Reworking an antibody Fv against an NfeD-like C-terminal domain

The target is an NfeD-like C-terminal domain-containing protein from Actinomycetota, and the binder is an antibody Fv made of a VH and a VL chain.

Target sequence: MPEYTWDVHLPGEDLPHRVTTDYLVSEGEEIEIDGRGWLVESVDIEEGDETPVTGVVHVEPPREAA

Starting Fv, VH then VL: VH: QVQLVQSGAEVKKPGSSVKVSCKASGGTFSTPIFSWVRQAPGQGLEWMGWILTHRGTTNYAQKFQGRVIITADESSNTAYMELNSLKSEDTAVYYCAKNEFILMPDGKYRDVNALAIWGQGTMVTVSS VL: DIVLTQTPLSLPVSLGDQASISCRSSQSLLRSRGSNALHWYLQKPGQSPKLLIYKASNRISGVPDRFSGSGSGTDFTLKISRVEAEDLGVYFCSQSFHRYPLTFGAGTKLELK

Predicted starting complex, target first:
């Protein structure tokens, strides 16, 4: 059963939020962290067996519709 | 690398509906988003909509709102696009397409935020 | 919706020429971390589109280095330094800045004069 672990970096915060998903997170989707939605701006998957996470995600606040 | 295989060509009468399938197979890092893009003969590309299969969330281009239904069967890794109330203007090749993670020189796979993988296309002809 | 305007719509060339294709966006495509959500595709006759350049300037593996993308914000350019016969076809720019809708330019047909 695939399980993916991400270090998610919010703007202005030094420490990432660790998030687990059952799918590969992609750029352009929104994810929820602590009850708030965040726009995924970038996703990097670490190649190799020795990292504690699948990859690194950077997010931004969602853009409002015009 | 992911491969997308679409259902075969269809000939339809005006007023009817068509449902095109797109099966994804292969690949190590595949995103859960399928897009549908069409191209009328001699014309450019039109994005129709997408589905995020793990949540079933869909979004459609305004032009197709009310006529297009995009669905997915996650267990078979297959997306479907149904277009209703067909008109001759809907004669086109219909493509499914997906984003993909690309291996970079630094050893990381990066989401390119672009339609990296395309199906072979499905010709739909609408004629009397 | 973000509108992409490509120029020219038709670009006749001789083999060996340099070709330059412009894509102008109605809104900035620059993300806060410095990447641009602008991509280039080539569609050869009878084929599906193929991704050539992603995020303005990054070549997909297997794309020859005679292809280069540049620009930021609203103005983007695709250049081919020495056109070969296999480069002929229709080039589309596309943007993915918002979650949806994705949009395409009208296309630029690169053809022999």
């Amino acid at each position: 059963m695939p399980e993916y672990t991400w270090d998610v970096h919010l703007p202005g915060e030094d420490l990432p939020h660790r998030v687990t998903t059952d799918y590969l997170v992609s750029e352009g989707e929104e994810i929820e962290i602590d009850g708030r939605g965040w726009l995924v701006e970038s996703v990097d998957i670490e190649e190799g067996d020795e990292t504690p996470v699948t990859g690194v995600v950077h997010v931004e606040p969602p853009r409002e519709a015009a | 690398q992911v491969q997308l295989v679409q259902s075969g060509a269809e000939v339809k009468k005006p007023g009817s509906s068509v449902k095109v399938s797109c099966k994804a197979s292969g690949g190590t890092f595949s995103t859960p988003i399928f897009s549908w893009v069409r191209q009328a003969p001699g014309q450019g590309l039109e994005w129709m909509g997408w589905i995020l299969t793990h949540r079933g969330t869909t979004n459609y281009a305004q032009k197709f709102q009310g006529r297009v239904i995009i669905t997915a069967d996650e267990s078979s890794n297959t997306a479907y696009m149904e277009l209703n109330s067909l008109k001759s203007e809907d004669t086109a090749v219909y493509y499914c397409a997906k984003n993909e993670f690309i291996l970079m020189p630094d050893g990381k796979y990066r989401d390119v935020n672009a339609l990296a993988i395309w199906g072979q296309g499905t010709m739909v002809t609408v004629s009397s | 919706d973000i509108v992409l305007t490509q120029t020219p719509l038709s670009l006749p060339v001789s083999l060996g020429d340099q070709a330059s294709i412009s894509c102008r966006s109605s809104q900035s495509l620059l993300r806060s971390r410095g990447s641009n959500a602008l991509h280039w595709y080539l569609q050869k006759p009878g084929q599906s589109p193929k991704l050539l350049i992603y995020k303005a300037s990054n070549r997909i593996s297997g794309v020859p280095d005679r292809f280069s993308g540049s620009g930021s914000g609203t103005d983007f350019t695709l250049k081919i330094s020495r056109v070969e016969a296999e480069d002929l076809g229709v080039y589309f720019c596309s943007q993915s800045f918002h979650r949806y809708p994705l949009t395409f330019g009208a296309g630029t047909k690169l053809e022999l004069k």

Residues are numbered sequentially along each chain shown. The structures and the outcomes below are all computed, and no experiment stands behind any of them.

The site on the target is a sheet edge with its neighbouring loops, and it is strongly acidic. E27, E29, E41, D44, E46, E47 and E60 offer negative charge, while L24, L39, V43 and I45 form greasy patches between them. R63 is a basic exception near the end of the chain. In the starting Fv, VH F29 and F101 cover L24 and I45, and F101 also reaches V43. The VH third loop runs alongside the target, with backbone hydrogen bonds from Y109 to I45 and from D111 to V43. VH K108 and R110 pair with E46 and D44. On the VL side, R31 and K55 pair with E27, R33 and S32 hold E41, and F97 rests on R63. Each round changes the best design so far, called the reference.

The first round makes one change, VL S32->K. S32 sits in the first VL loop, where its backbone hydrogen-bonds to E41 and it also hydrogen-bonds to E41 and E60. The change is predicted to be neutral, so the starting Fv stays the reference. K32 finds no lasting contact with the target, and R33 next to it stops packing on E41. A lysine near two glutamates looks sensible on charge, but the model shows no salt bridge, and the contacts do not explain why the loss costs so little.

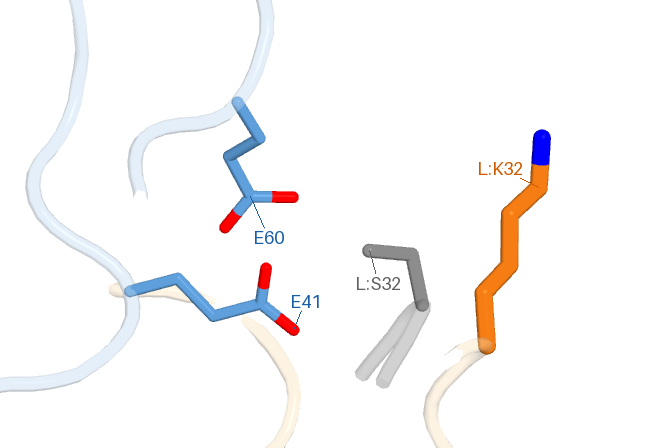
Close-up of VL S32->K near target E41 and E60, with the old side chain in gray, the new one in orange and the target's residues in blue. These views use one predicted model apiece and draw its polar contacts as dashes; the discussion ignores those that don't recur across predictions.

Next comes VH N113->D, late in the third VH loop, where N113 packs against E27. This too is predicted to be neutral, and the reference does not move. D113 keeps the packing but brings a negative charge close to E27. Like charges should repel, so the swap has no evident advantage, though the predicted cost is too small to register.

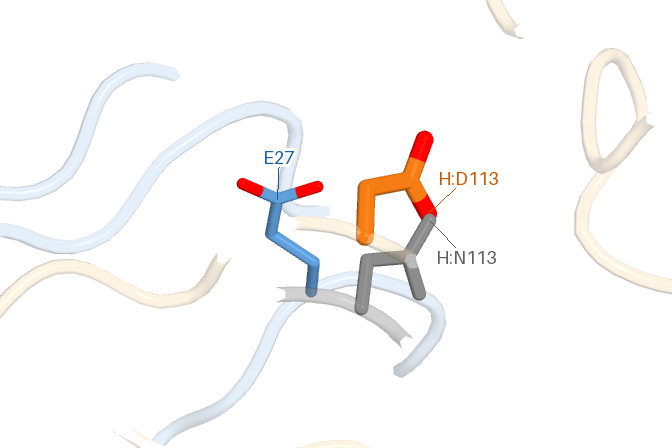
Close-up of VH N113->D beside target E27.

The following round combines VH R55->N, VH F101->R and VL R31->S. In the reference R55 only grazes Y23, F101 packs on L24, V43 and I45, and VL R31 forms a salt bridge with E27 and packs on E41. The trio ranks level with the reference, which is kept. N55 touches nothing steadily. R101 still packs on I45 and hydrogen-bonds to S26 and the backbone of V25, while S31 hydrogen-bonds to E41. Perhaps these polar contacts make up for the lost greasy packing and the lost charge pair, but the three effects cannot be separated.

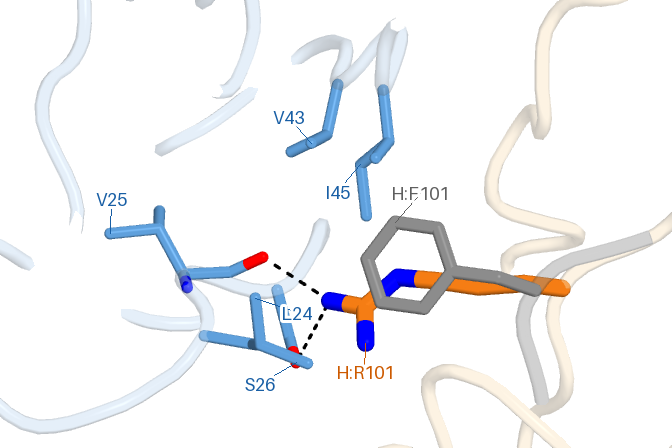
Close-up of VH F101->R with target L24, V25, S26, V43 and I45.

VH K108->R is then tried alone. K108, in the third VH loop, packs on E46 and forms a salt bridge with it. The arginine version is predicted to bind more tightly and becomes the new reference. R108 packs on both D44 and E46 and pairs with D44. Elsewhere, VH R55 now forms a salt bridge with D22, and the backbone of VL L30 hydrogen-bonds to R63. Arginine's broader charged group probably suits a spot flanked by two acids.

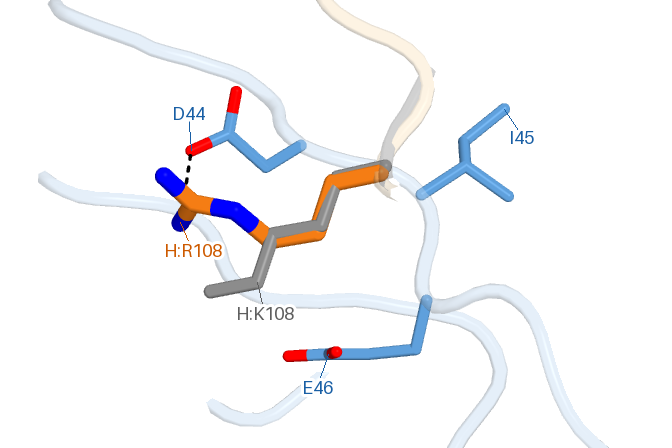
Close-up of VH K108->R with target D44, I45 and E46.

Three VH changes follow together: F29->Y, F101->Y and G107->T. F29 packs on I45, F101 packs on V43 and I45, and G107 has no steady contact. The combination is predicted to bind more weakly, and the reference is retained. Y29 and Y101 both still pack, even reaching L24, and Y101 adds a hydrogen bond to the backbone of V25. Yet the R55 pairing with D22 and the L30 bond to R63 disappear. Those losses may outweigh the gains, but the round does not show which change is responsible.

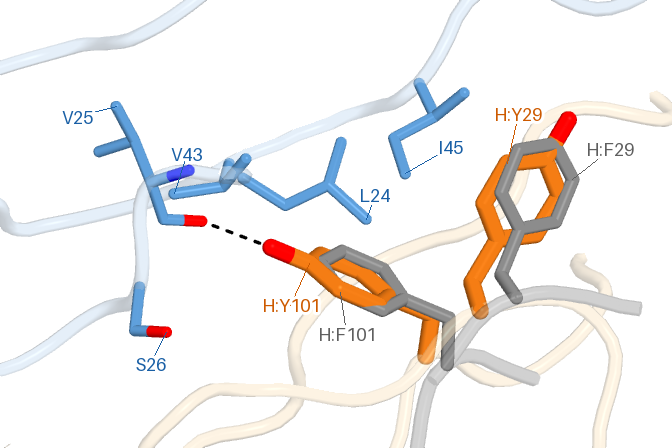
Close-up of VH F101->Y and F29->Y with target L24, V25, S26, V43 and I45.

The next pair is VH L52->K and VL L30->Q. L52, in the second VH loop, just brushes Y23, and L30 meets R63 through its backbone. Together they are predicted to be beneficial, and the pair is carried forward as the reference. K52 forms a salt bridge with E29, while Q30 keeps the same backbone hydrogen bond. The new charge pair is the likeliest source of the gain, although neither change was tested alone.

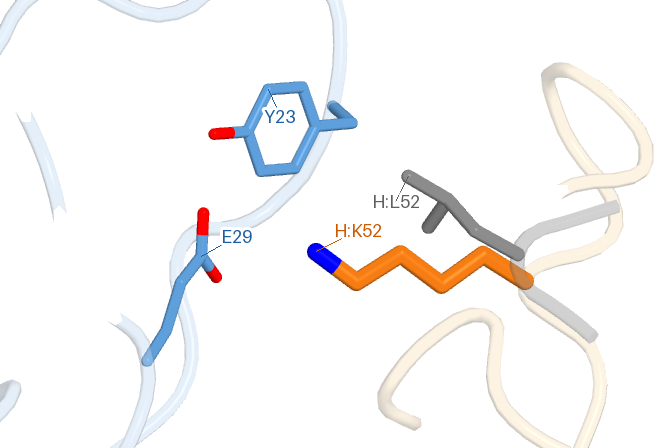
Close-up of VH L52->K with target Y23 and E29.

Now VH R108->K is combined with VH N113->D and VL L102->Q. R108 packs on D44 and E46 and currently pairs with E46, N113 packs on E27, and L102 has no steady contact. The triple is predicted to be strongly deleterious, so the reference stands. The model no longer settles on a reliable placement, which leaves no new contacts to read. Going back to lysine may give up some of arginine's hold on the acids, but that alone hardly accounts for so large a fall, and the round does not isolate a cause.

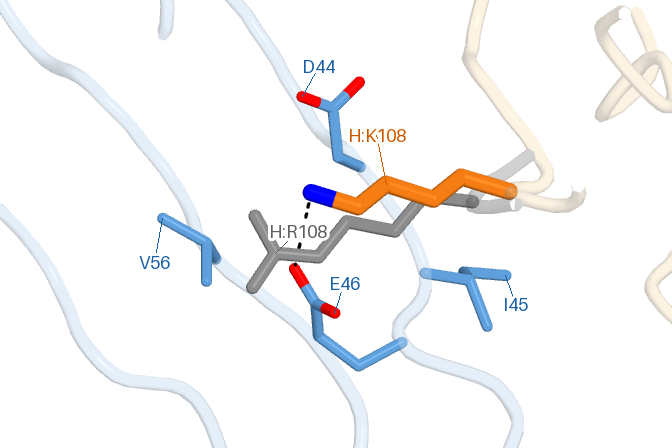
Close-up of VH R108->K with target D44, I45, E46 and V56.

VH R55->N returns, this time with VL R31->H. R55 pairs with D22, and R31 packs on E27 and E41 while forming salt bridges with E27 and E60. The pair is predicted to bind far more weakly, and the reference is unchanged. N55 has no steady contact. H31 packs on E41 and E60 and hydrogen-bonds to E60, but it loses E27. Two arginines are gone from an acidic site, which is a plausible reason, though the split between them is unknown here.

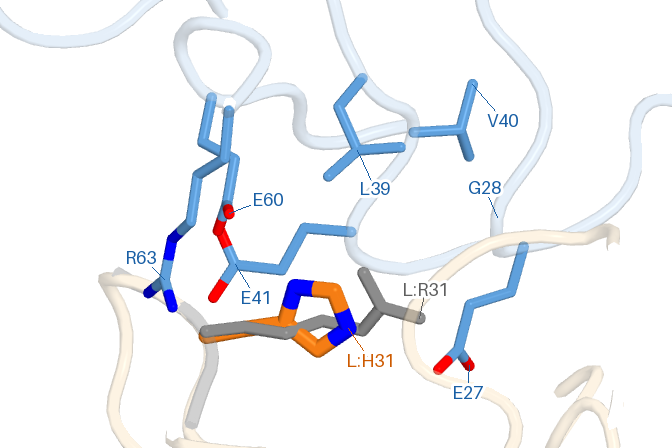
Close-up of VL R31->H, from the round that also carries VH R55->N, with target E27, G28, L39, V40, E41, E60 and R63.

VL R31->H is then tested by itself against the same reference, in which R31 bridges E27 and E60. It is predicted to be deleterious, though less severely than the pair, and it is set aside. H31 again holds E41 and E60 without reaching E27, even as VH R108 gains a salt bridge with D44. Histidine is at best weakly charged near neutral pH, so it probably cannot replace arginine between these glutamates.

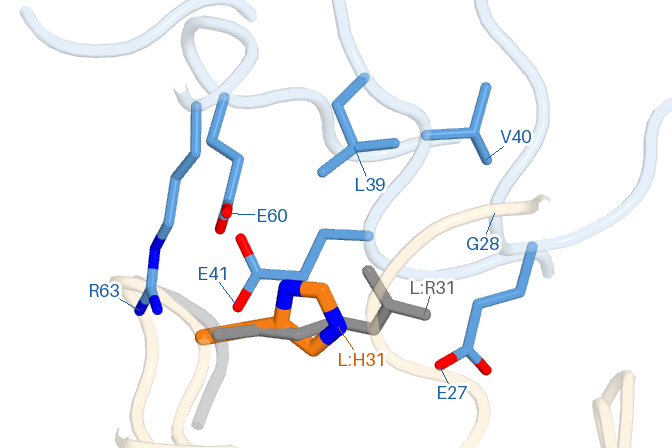
Close-up of VL R31->H alone, with target E27, G28, L39, V40, E41, E60 and R63.

The first VL loop is changed twice in the next round, with R31->S and R33->K. R31 has the contacts just described. R33 hydrogen-bonds to E41 through its backbone, packs on E41 and H58, and hydrogen-bonds to H58. The double change is predicted to bind far more weakly, so the reference remains. No dependable placement emerges. Serine removes the charge facing E27 and E60, a likely contributor, while the part played by R33->K stays open.

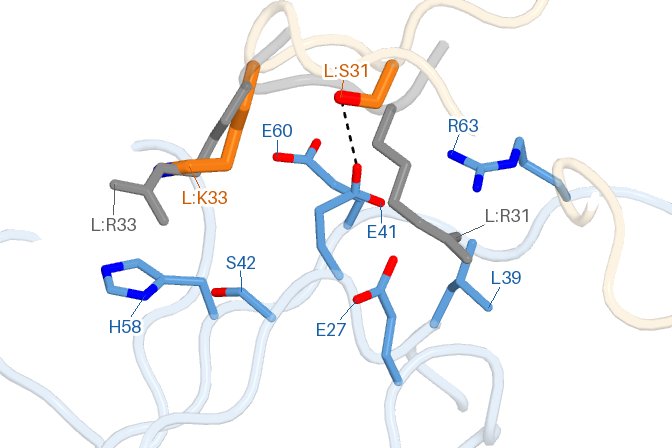
Close-up of VL R31->S and R33->K with target E27, L39, E41, S42, H58, E60 and R63.

VH R110->P, VH D111->L and VL S32->D come next. R110 packs on D44 and pairs with it. D111 hydrogen-bonds to the backbone of E27, shares a backbone pairing with V43 and packs on it. S32 hydrogen-bonds to E41 and E60 and packs on E60. The set is predicted to be strongly deleterious and is dropped, with the binder's position left unresolved. Proline cannot replace R110's positive charge, and D32 would add a negative one beside glutamates, so charge is a reasonable suspect, but no single change can be blamed.

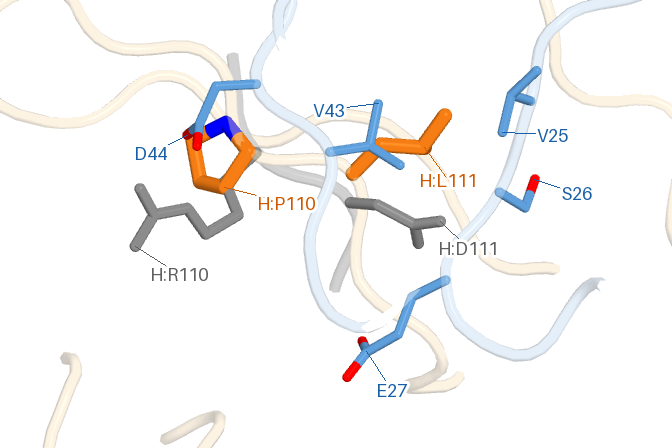
Close-up of VH D111->L and R110->P with target V25, S26, E27, V43 and D44.

Two VH changes, F29->N and R110->Y, make up the following round. F29 packs on I45 and E47, and R110 packs on D44 and forms a salt bridge with it. The result is predicted to bind more weakly, and the reference holds. N29 has no steady contact, while Y110 still packs on D44 but without the charge pair, which R108 now makes instead. The decline fits the loss of both a greasy contact and a positive charge, in unknown proportion.

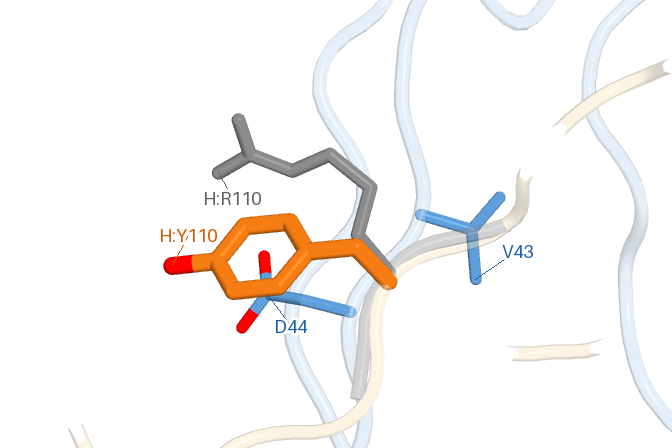
Close-up of VH R110->Y with target V43 and D44.

VH R110->T is tried with VL G34->R and VL F97->Y. R110 holds D44 as before, G34 only grazes E41, and F97 packs on L39 and R63. This trio is predicted to be far worse than the reference, which is kept. The computed pose is too uncertain to interpret. Threonine cannot form R110's salt bridge, which may contribute, but the effects of the two VL changes are hidden.

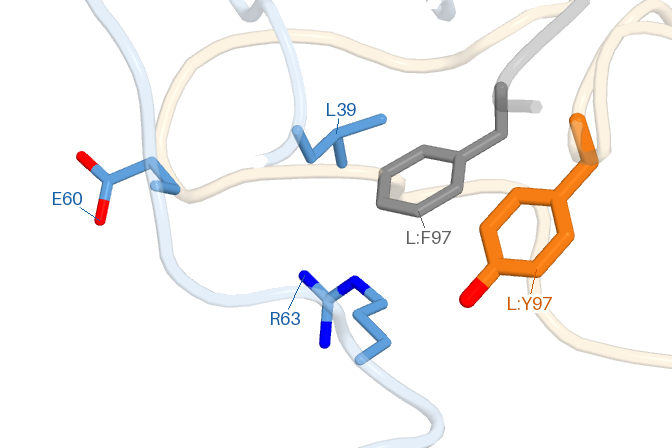
Close-up of VL F97->Y with target L39, E60 and R63.

Another mixed set has VH F29->Q, VL S32->A and VL F97->L. F29 packs on I45 and E47, S32 holds E41 and E60 through its backbone and also hydrogen-bonds to E60, and F97 packs on L39 and R63. The set is predicted to be deleterious, and the reference stays in place. Q29 scarcely meets E47, A32 keeps the backbone bonds, and L97 retains R63 but not L39. Less greasy contact with I45 and L39 is the probable reason, shared between positions that cannot be separated.

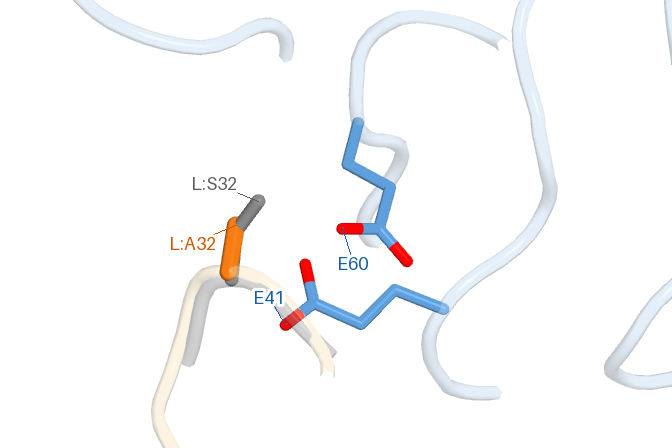
Close-up of VL S32->A with target E41 and E60.

VH Y109->F, VH N113->V and VL R33->L are introduced next. Y109 has a backbone pairing with I45, N113 packs on E27, and R33 holds E41 and H58. Together they are predicted to bind far more weakly, and none is carried forward. Once more no trustworthy arrangement appears. Leucine cannot keep the R33 side chain's polar link to H58, which may matter, but the round does not single it out.

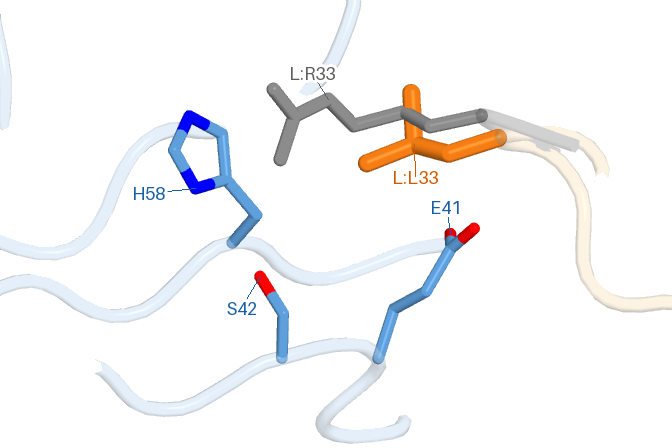
Close-up of VL R33->L with target E41, S42 and H58.

VL R31->K and VL F97->T follow. R31 bridges E27 and E60, and F97 packs on L39 and R63. The pair is predicted to be deleterious, so the reference is not replaced. K31 keeps its pairing with E27 and its packing on E41 but loses E60, while T97 has no steady contact. The backbone bonds from VL S28 and Q30 to R63 also vanish. A small, polar threonine is a poor stand-in for an aromatic ring over L39, though lysine may share the blame.

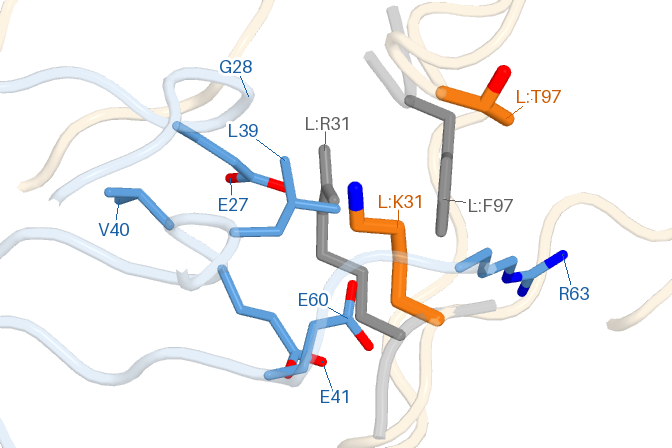
Close-up of VL R31->K and F97->T with target E27, G28, L39, V40, E41, E60 and R63.

The next round changes three VH residues: S30->N, R55->N and N113->S. S30 lightly touches L24, R55 pairs with D22, and N113 packs on E27. The combination is predicted to bind more tightly and becomes the reference. N30 behaves much like S30, N55 has no steady contact, and S113 still packs on E27. Meanwhile F29 regains L24, P32 packs on Y23, and R108 switches its salt bridge from E46 to D44. The recovered packing on L24 may help, but the contacts do not say which change brings it about.

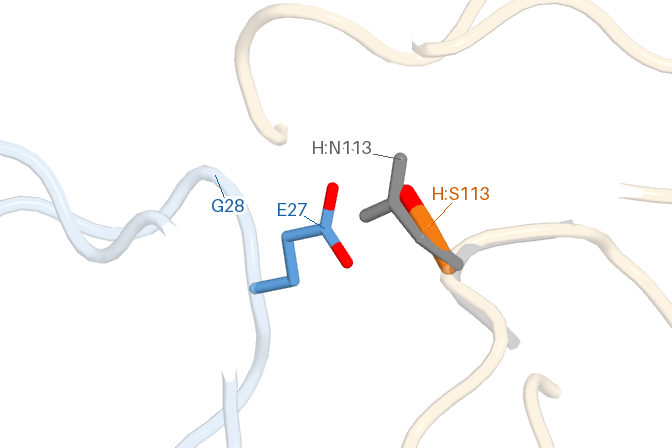
Close-up of VH N113->S with target E27 and G28.

VH T28->K, VL Q27->V and VL R99->L are then combined. T28 has no steady contact, Q27 just grazes R63, and R99 shares a backbone pairing with G28 and packs on E29. The trio is predicted to be beneficial and replaces the reference. K28 packs on E47 and forms a salt bridge with it, V27 touches nothing steadily, and L99 keeps the backbone pairing while packing on G28 and E29. R108 returns to E46. The new charge pair at E47 is the most visible gain, though the credit cannot be assigned with certainty.

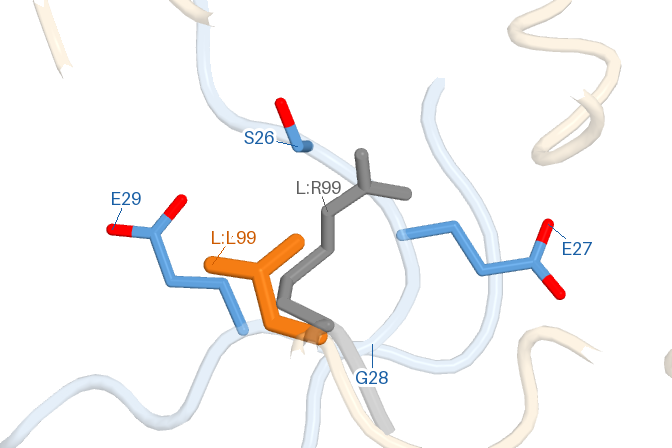
Close-up of VL R99->L with target S26, E27, G28 and E29.

This last design is the overall best, and it is predicted to bind far more tightly than the starting Fv, with a confident computed interface. Relative to the start it carries VH T28->K, S30->N, L52->K, R55->N, K108->R and N113->S, and VL Q27->V, L30->Q and R99->L.

Final Fv, VH then VL: VH: QVQLVQSGAEVKKPGSSVKVSCKASGGKFNTPIFSWVRQAPGQGLEWMGWIKTHNGTTNYAQKFQGRVIITADESSNTAYMELNSLKSEDTAVYYCAKNEFILMPDGRYRDVSALAIWGQGTMVTVSS VL: DIVLTQTPLSLPVSLGDQASISCRSSVSLQRSRGSNALHWYLQKPGQSPKLLIYKASNRISGVPDRFSGSGSGTDFTLKISRVEAEDLGVYFCSQSFHLYPLTFGAGTKLELK

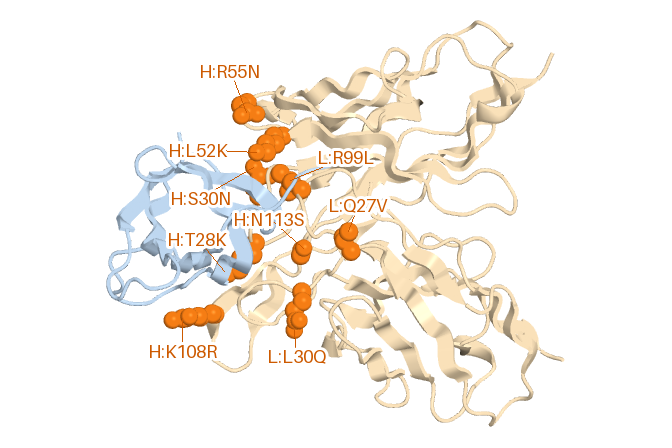
The whole final complex, with the target in pale blue, the binder in pale orange and the side chains that differ from the start as orange spheres.

What the predictions favor on this target is positive charge placed against particular acids, around a greasy core. VH 108 is the clearest case: arginine beats lysine when tested alone, between D44 and E46. VL 31 also favors arginine, which spans E27 and E60. Histidine alone is worse there, and lysine came with a decline, although serine once sat in a neutral combination. VH 110 probably wants arginine facing D44, since proline, threonine and tyrosine all appeared in losing sets. Lysines at VH 52 and 28, opposite E29 and E47, arrived with gains. Charge is not useful everywhere, however: the salt bridge from VH R55 to D22 proved dispensable in one improved design, and VL R99 could become leucine in another.

The greasy patches favor aromatic side chains. VH F29 covers L24 and I45, and its replacements by tyrosine, asparagine and glutamine all fell in weaker combinations. VH F101 is best kept on V43 and I45, though arginine there was tolerated in a neutral set. VL F97, over L39 and R63, seems to want phenylalanine, as tyrosine, leucine and threonine all came with losses.

The third VH loop also relies on backbone pairing, from Y109 to I45 and D111 to V43, so changes there deserve caution. At VH 113, beside E27, a small polar residue is enough. Serine came with a gain, aspartate alone was neutral, and valine appeared only in a failing set. VL R33 is best left in place, since both replacements came with large losses, while VL S32 tolerated lysine alone. The main things to avoid are removing arginines that face E27, E60 or D44, trading the phenylalanines for small or polar residues, and changing several of these contact positions at once.